The starting design is an 81-residue minibinder with four helices, modelled against an OmpR/PhoB-type domain-containing protein from Rhodococcus.

Target sequence: MAVLGELEITVGGARHELPSGNRIRALWVCLVLEPQRTVPVDVLIDAVWGSEPPRRARESIHVYISQLRMFAQRCGVDPGLIETKNRGYRLAVDRHVVDWCRVLVEYDTARELHRKSSLPESIAALDKAAADFHKPILGGAQGGTKLGAFVQKMEEVELALIELRNEVMLDMGELHTVVSELQALVFEYPVHETLHGQLMRALFRSGRQIEALEVYSKLREDLSDGFGVEPGSDIRAIHRSILASQSGRPSVQVAL

Starting binder sequence: GSLSDGDKQFLSEFLKQLKDDEGAQKFMTEMFEIYYNYKELGSEAGREEYFSIMDEIYRDDPDFANFIKEMLELMLVAYLS

This is the structural model for those sequences.
Amino acid sequence: MAVLGELEITVGGARHELPSGNRIRALWVCLVLEPQRTVPVDVLIDAVWGSEPPRRARESIHVYISQLRMFAQRCGVDPGLIETKNRGYRLAVDRHVVDWCRVLVEYDTARELHRKSSLPESIAALDKAAADFHKPILGGAQGGTKLGAFVQKMEEVELALIELRNEVMLDMGELHTVVSELQALVFEYPVHETLHGQLMRALFRSGRQIEALEVYSKLREDLSDGFGVEPGSDIRAIHRSILASQSGRPSVQVAL
Amino acid sequence: GSLSDGDKQFLSEFLKQLKDDEGAQKFMTEMFEIYYNYKELGSEAGREEYFSIMDEIYRDDPDFANFIKEMLELMLVAYLS
């Protein structure tokens, strides 16, 4: 069950797109976001329509559920997996069949592998998780704040995957590759301090300390111009360490 | 006229799913009773007005409105046959 891009069910290697229509897609998403948990009809109404539900929203939810069960039957999925409960509906599927749930597991696996210095295996786990992301998240389905909040959460998870991958690449000494990737990333995220800090460390370790200092200066300018703030303590510490080692050799005073 | 084989299967699949959802059954039964009364006892203009009201209520989801209208028409053909 895919929600990190087009809304799909895969059965026996065949991919089936969900029925068209923003409301039925928003309803499906709300169930897939809560696997094995009963979602109350009032929560489903708020997730599908937000503050402007139709007069007969509860009955509409019941009919949409019947449509989703028809879709499941046509895909060769047991429609009984969409369960009617006393106060709502439950998608009775294991979390591992849902892409966003697998991504969280793979991220945790990659973090543990990184702590153990199993660096190639950590990259493999991160690449596996990243492969599930196909924009736009939720296939662009829109609804109440629950859907928007999930999109924001998964965007943060996607950035966390990228940040960890950069750290693993730095630890592997893959400096040329990670500099190239980070230069594109800081262009896309011009005030993201962690990414800039990673780029500064990668450039410094490559003997490109002048460029590392220029990255910091550009970030500071963009933060000041856009938000009226100074860079945070972590990136300032990276900057100070680069300045302290400007005698032409790497310093062992700070872990860069 | 009569239902095609594809229309029969589409209606049968929907009715099968309705059996497991009392809320959906109640909604569709009520909607069919209103539609039947316009079609059999009312007028074609009354039927069109009923569908116009559905389009207004569900103007943000025309696929849902069209689905309900299609099911009501198939249910009527099946009921009269």
């Amino acid at each position: 069950m895919a929600v990190l891009g087009e809304l799909e069910i895969t059965v026996g290697g065949a991919r089936h797109e969900l029925p068209s229509g923003n409301r039925i897609r928003a309803l499906w998403v709300c169930l897939v976001l809560e696997p094995q948990r009963t979602v109350p009809v009032d929560v489903l109404i708020d997730a599908v329509w937000g503050s402007e539900p139709p007069r007969r929203a509860r009955e509409s939810i019941h009919v949409y559920i019947s449509q989703l069960r028809m879709f499941a039957q046509r895909c060769g999925v047991d429609p009984g997996l969409i369960e009617t409960k006393n106060r709502g509906y439950r998608l009775a599927v294991d979390r591992h069949v849902v892409d966003w749930c697998r991504v969280l597991v793979e991220y945790d696996t990659a973090r543990e592998l990184h702590r153990k210095s199993s660096l190639p295996e950590s990259i493999a786990a991160l690449d596996k998780a990243a492969a599930d992301f196909h924009k736009p998240i939720l296939g662009g389905a829109q609804g109440g704040t629950k859907l928007g909040a999930f999109v924001q959460k998964m965007e943060e998870v996607e950035l966390a995957l990228i940040e960890l991958r950069n750290e693993v690449m730095l630890d592997m000494g893959e400096l040329h590759t990670v500099v190239s990737e980070l230069q594109a990333l800081v262009f896309e995220y011009p005030v993201h301090e962690t990414l800039h800090g990673q780029l500064m460390r990668a450039l410094f370790r490559s003997g490109r300390q002048i460029e590392a200092l220029e990255v910091y200066s550009k970030l500071r300018e963009d933060l000041s111009d856009g938000f009226g703030v100074e860079p945070g303590s972590d990136i300032r510490a990276i900057h100070r360490s680069i300045l302290a080692s400007q005698s032409g050799r790497p310093s062992v005073q700070v872990a860069l | 006229g009569s239902l095609s084989d594809g229309d029969k299967q589409f209606l049968s699949e929907f009715l099968k799913q309705l059996k497991d959802d009392e809320g959906a059954q109640k909604f569709m039964t009520e909607m069919f009773e209103i539609y039947y009364n316009y079609k059999e006892l009312g007028s074609e203009a009354g039927r069109e007005e009923y569908f116009s009201i559905m389009d207004e209520i569900y103007r943000d989801d025309p696929d849902f409105a069209n689905f309900i209208k299609e099911m009501l028409e198939l249910m009527l053909v099946a009921y009269l046959s």

The binder sits mainly along a helical stretch of the target. Its F10, F14 and Q17 gather around target M70, while its F27 and F64 lie against target V63. From a loop, binder D21 forms a salt bridge with target R69.

All structures and binding changes described here are computed, and none has been confirmed by measurement. Each variant makes one substitution in the template, meaning the best binder so far.

## K to N at position 16

Problem: Where does this variant stand against the template in predicted binding?

Solution: About level, so the template keeps K16. This position in the binder's first helix only grazes target Q73 with either side chain, suggesting that lysine's length and positive charge are dispensable.

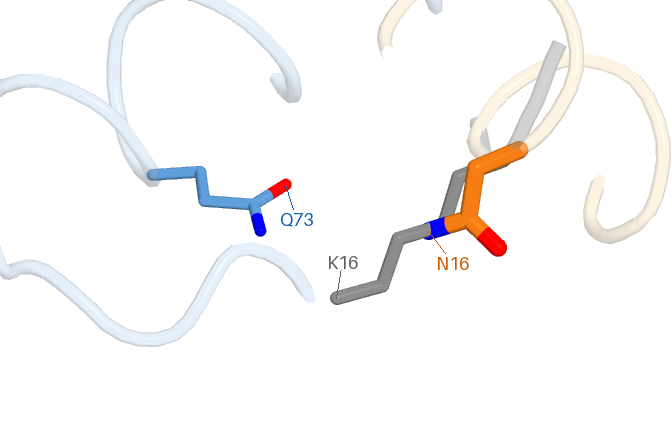
K to N at position 16, with the old side chain in gray, the new one in orange and target Q73 in blue. Here and below, any dashes link polar atoms that lie close in one sampled model; only those that persist from model to model count as bonds in the text.

## F to L at position 64

Problem: Is modelled binding tighter, looser or the same?

Solution: Much tighter in the prediction, and this variant becomes the template. From the fourth helix, leucine rests against target S60, V63 and Y64, just as phenylalanine does.

Elsewhere, binder I53 now meets target R56, and binder D60 leans against target W49 and hydrogen-bonds to it. Binder F14 and A24 lose touch with target V63, and binder F27 with target R56. The smaller hydrophobic side chain may let the binder settle with its third helix better engaged.

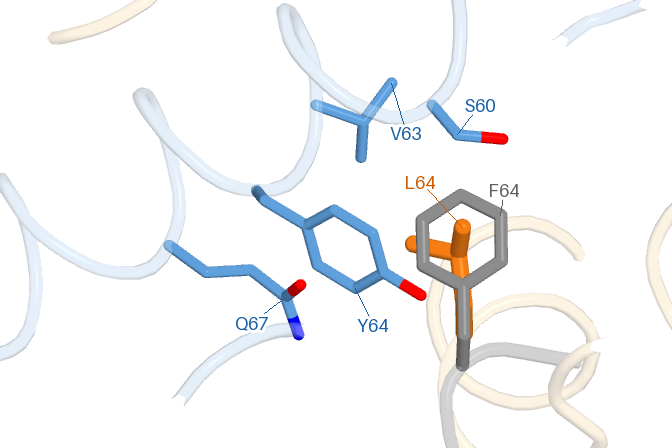
F to L at position 64, beside target S60, V63, Y64 and Q67.

## E to R at position 13

Problem: What is expected to happen to binding with this substitution?

Solution: Predicted binding drops sharply, so E13 stays. In the template, this first-helix glutamate only brushes target M70 and R74. With arginine, the binder cannot be placed reliably. A positive charge near target R74 may cause repulsion.

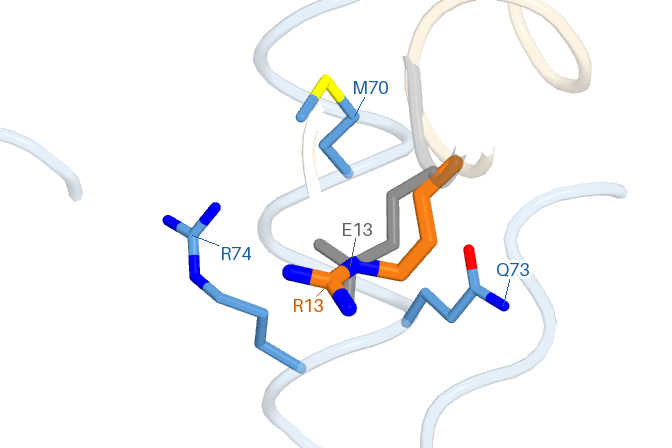
E to R at position 13, near target M70, Q73 and R74.

## A to H at position 24

Problem: What verdict does the prediction give this substitution?

Solution: Strongly unfavourable for computed binding, and A24 remains. This second-helix alanine sits against target H62, whereas the histidine variant has no dependable docking position. A ring may be too large for the space that a methyl group fills.

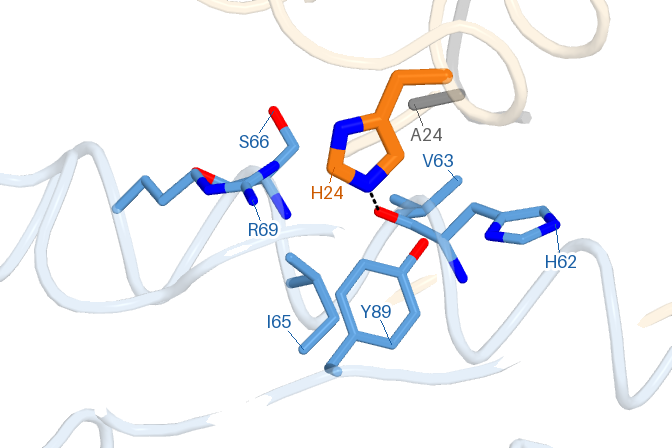
A to H at position 24, with target residues including H62, V63 and S66.

## D to T at position 21

Problem: Does this variant show higher predicted affinity than the template?

Solution: No, it is predicted to be much lower, so D21 is kept. The loop aspartate forms a salt bridge with target R69 and both touches and hydrogen-bonds to target Y89. Threonine instead contacts target H62 and I65 and hydrogen-bonds to target S66 and R69. These new contacts apparently cannot replace the charge pair and the tyrosine bond.

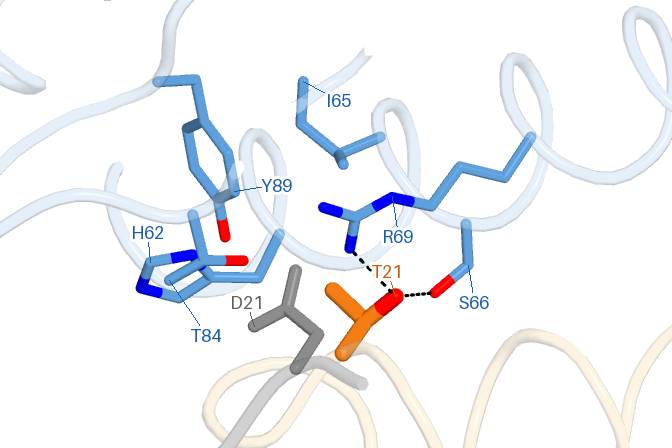
D to T at position 21, among target H62, I65, S66, R69, T84 and Y89.

## D to S at position 20

Problem: Is any binding benefit predicted?

Solution: None. It is a large predicted liability, and D20 stays. Both loop residues make a backbone hydrogen bond to target T84. Elsewhere, binder F27 and E30 gain contact with target R56, while binder D60 stops pressing against target W49. These shifts do not clearly explain the loss.

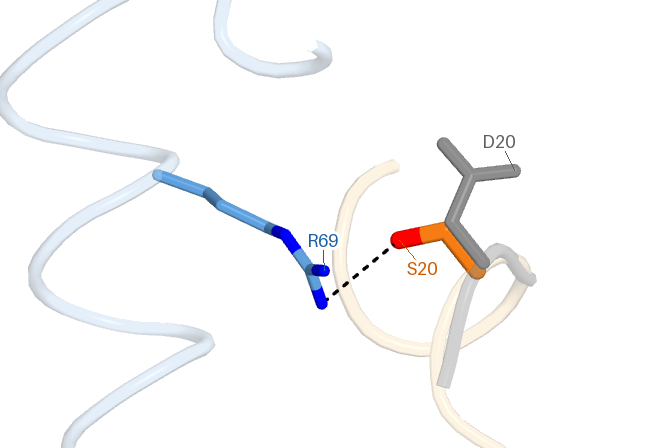
D to S at position 20, near target R69.

## F to M at position 14

Problem: How does this variant compare with the template in modelled binding?

Solution: It is predicted to fall far behind and is set aside. Binder F14, in the first helix, lies against target S66 and M70. With methionine, the binder's placement becomes uncertain. A flexible chain may be a poor substitute for a broad, rigid ring.

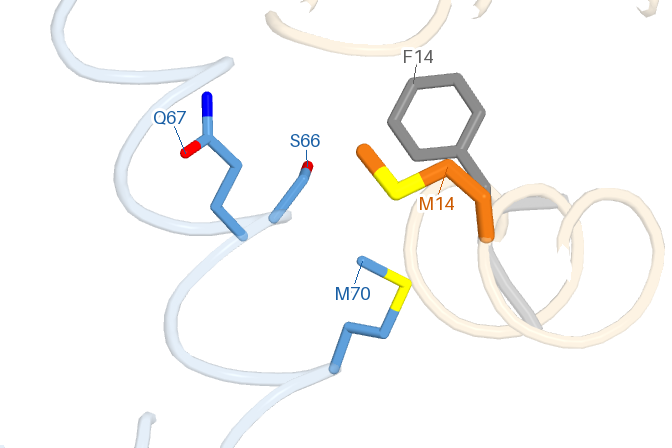
F to M at position 14, beside target S66, Q67 and M70.

## F to L at position 14

Problem: Should we expect tighter, looser or unchanged binding?

Solution: Much looser, by prediction, so F14 remains. No trustworthy arrangement emerges to show whether leucine keeps the contacts with target S66 and M70. As with methionine, being hydrophobic seems insufficient here.

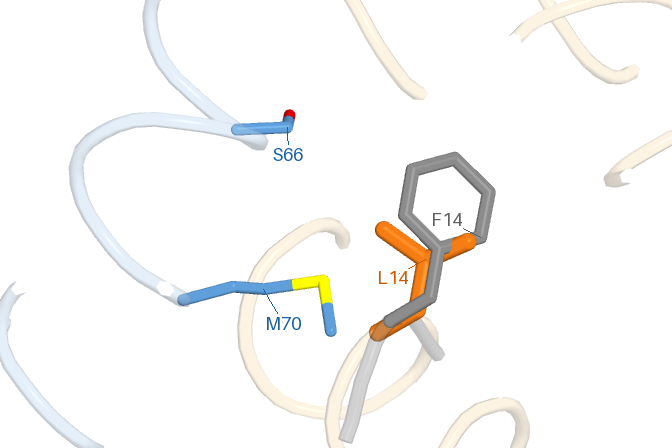
F to L at position 14, beside target S66 and M70.

## L to I at position 64

Problem: What happens to computed binding with this substitution?

Solution: Computed binding decreases steeply, and the template keeps L64. Leucine fits against target S60, V63 and Y64, but the isoleucine variant cannot be docked with confidence. Since leucine outperforms both its isomer and the larger phenylalanine, shape probably matters as well as size. Isoleucine branches nearer the backbone and is also less suited to helices.

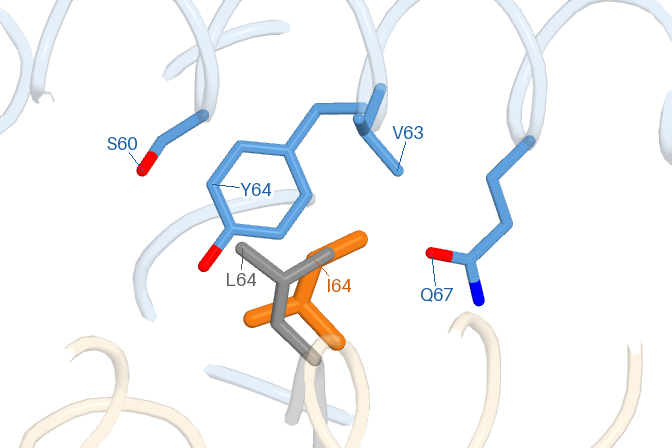
L to I at position 64, facing target S60, V63, Y64 and Q67.

## K to E at position 16

Problem: How does the prediction judge this substitution?

Solution: Very unfavourably: expected binding goes far down, and K16 stays. Lysine's light touch on target Q73 gives way to no lasting contact, which alone hardly explains the drop. Because neutral asparagine is tolerated here in the starting design, the negative charge is a plausible cause.

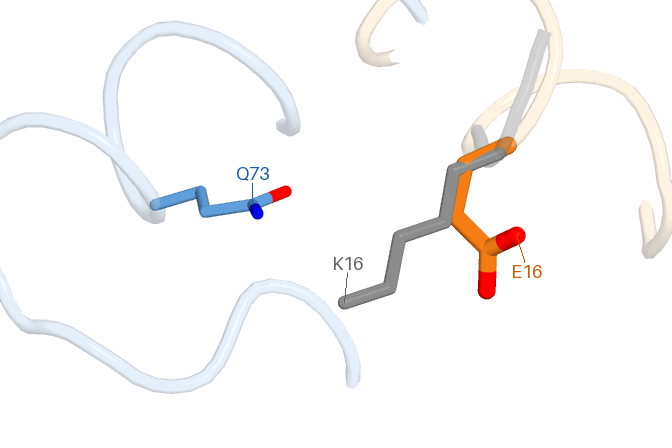
K to E at position 16, near target Q73.

## D to P at position 60

Problem: Is modelled affinity enhanced over the template?

Solution: No, modelled affinity is greatly diminished, so D60 is retained. This third-helix aspartate forms a salt bridge with target R23, hydrogen-bonds to target W49 and nestles against target W49 and P54. Proline keeps the P54 contact and has a backbone hydrogen bond to R23, but loses the salt bridge and W49. Those losses, perhaps with helix strain, seem to outweigh contacts gained elsewhere.

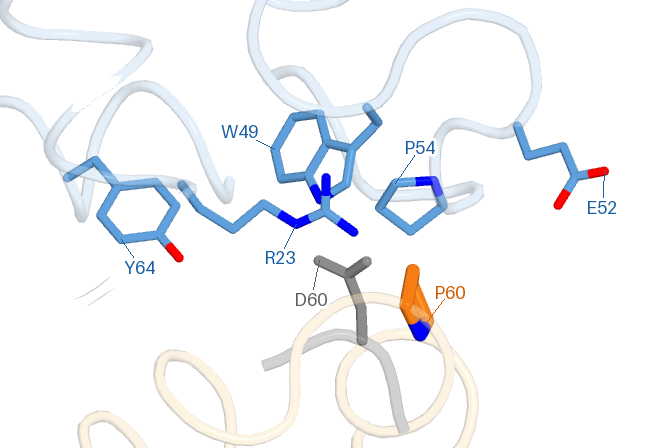
D to P at position 60, with target residues including R23, W49 and P54.

## D to L at position 20

Problem: Does the prediction show any gain in binding?

Solution: No, it predicts a heavy cost, and D20 stays. The template has a backbone hydrogen bond from here to target T84, while the leucine variant's position is unresolved. With serine also faring badly, aspartate may matter for its charge or for shaping the loop.

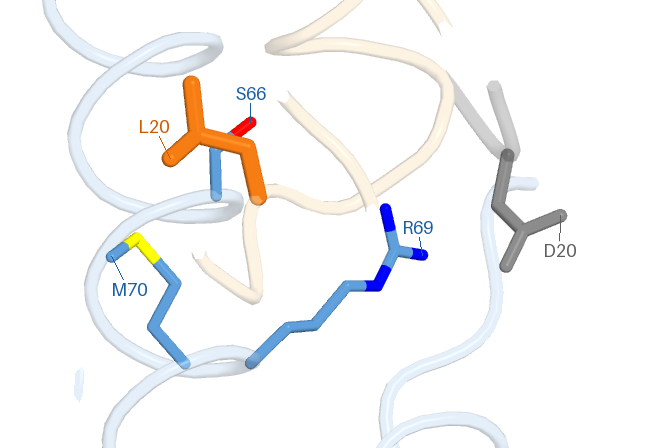
D to L at position 20, with the variant laid onto the template's pose near target S66, R69 and M70.

## A to L at position 24

Problem: Where does predicted binding place this variant relative to the template?

Solution: Far behind, so A24 is kept. Alanine tucks against target H62, and leucine leaves no reliable model of the complex. Histidine and leucine differ in chemistry but both add bulk, which points to a lack of room.

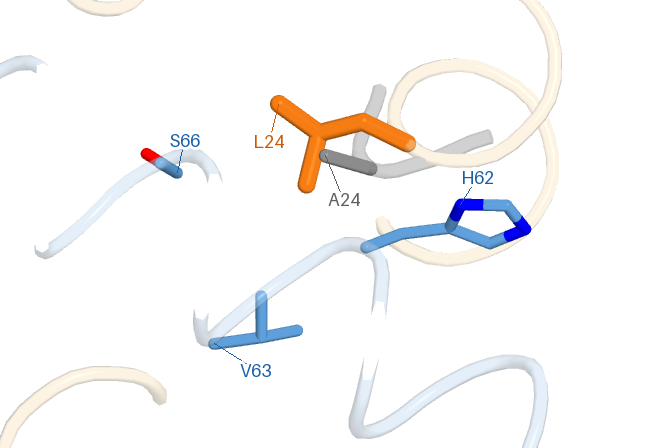
A to L at position 24, beside target H62, V63 and S66.

## Q to M at position 17

Problem: Does computed binding tighten, loosen or hold steady?

Solution: It is predicted to tighten, and this variant becomes the template. The first-helix glutamine lies against target S66, R69, M70 and P79 and hydrogen-bonds to target Q73. Methionine keeps those neighbours and trades the hydrogen bond for close packing with Q73. A nonpolar chain probably better suits a patch lined by methionine, proline and the carbon stems of polar residues.

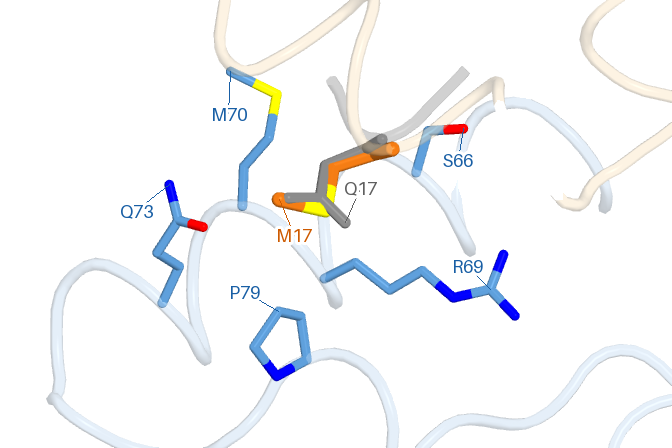
Q to M at position 17, among target S66, R69, M70, Q73 and P79.

## I to D at position 53

Problem: What does this substitution do to expected binding?

Solution: Expected binding falls a long way, so I53 remains. From the third helix, isoleucine rests on target R56. Aspartate could in principle pair with that arginine, yet it makes no persistent target contact. Binder D60 also loses its hold on target R23 and W49, suggesting that isoleucine helps seat this helix.

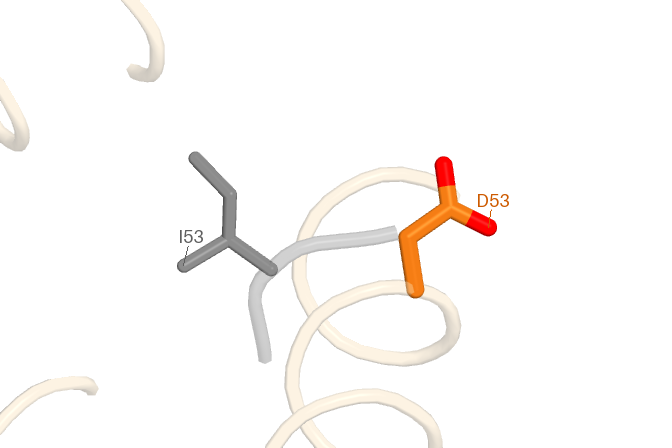
I to D at position 53, with the old binder laid onto the new pose and no target residue close enough to draw.

## F to Q at position 14

Problem: What is the computed verdict on this substitution?

Solution: Highly unfavourable for predicted binding, and F14 stays. Phenylalanine covers target S66 and M70, while the polar glutamine leaves the binder without a convincing placement. Together with methionine and leucine, this suggests that the site needs the ring's broad nonpolar face.

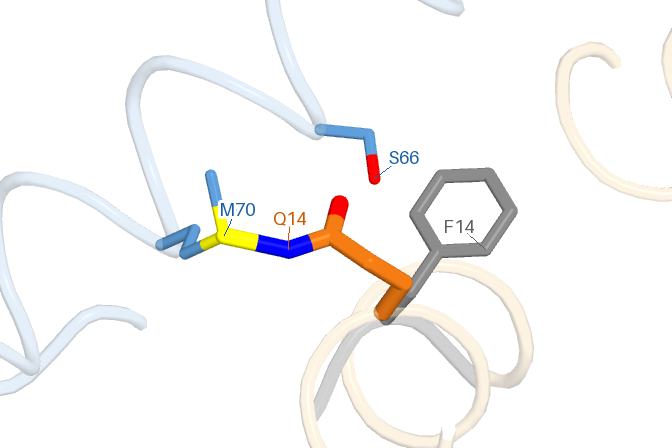
F to Q at position 14, beside target S66 and M70.

## What the target wants

The best design carries F to L at position 64 and Q to M at position 17. It is predicted to bind far better than the starting design, with a confidently modelled interface.

Final binder sequence: GSLSDGDKQFLSEFLKMLKDDEGAQKFMTEMFEIYYNYKELGSEAGREEYFSIMDEIYRDDPDLANFIKEMLELMLVAYLS

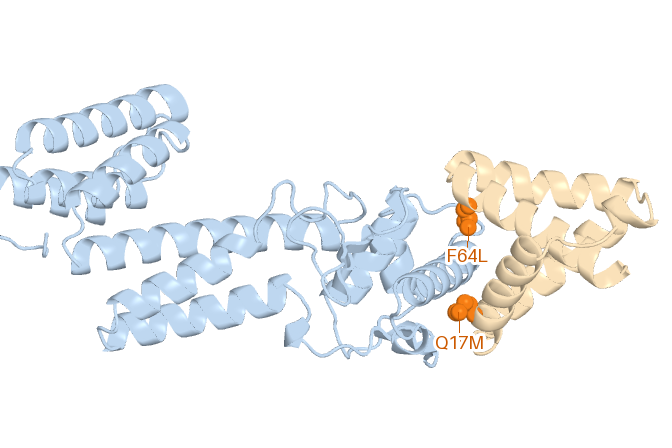
The whole final complex, with the target in pale blue, the binder in pale orange and its substituted L64 and M17 side chains as orange spheres.

The predictions favor carefully shaped nonpolar side chains along the target's helical face. That means leucine at binder position 64 against target S60, V63 and Y64, and phenylalanine at 14 and methionine at 17 around target S66 and M70. They also favor a small alanine at 24 beside target H62 and isoleucine at 53 on target R56. Binder F10, F27 and F67 add to this surface, though no variant tests them.

Around that core, the predictions favor aspartates: binder D21 for target R69 and Y89, binder D60 for target R23 and W49, and binder D20 in the loop near target T84. They argue against replacing these aspartates, adding bulk at binder position 24, removing the ring at 14, or introducing isoleucine at 64, arginine at 13, glutamate at 16 or aspartate at 53.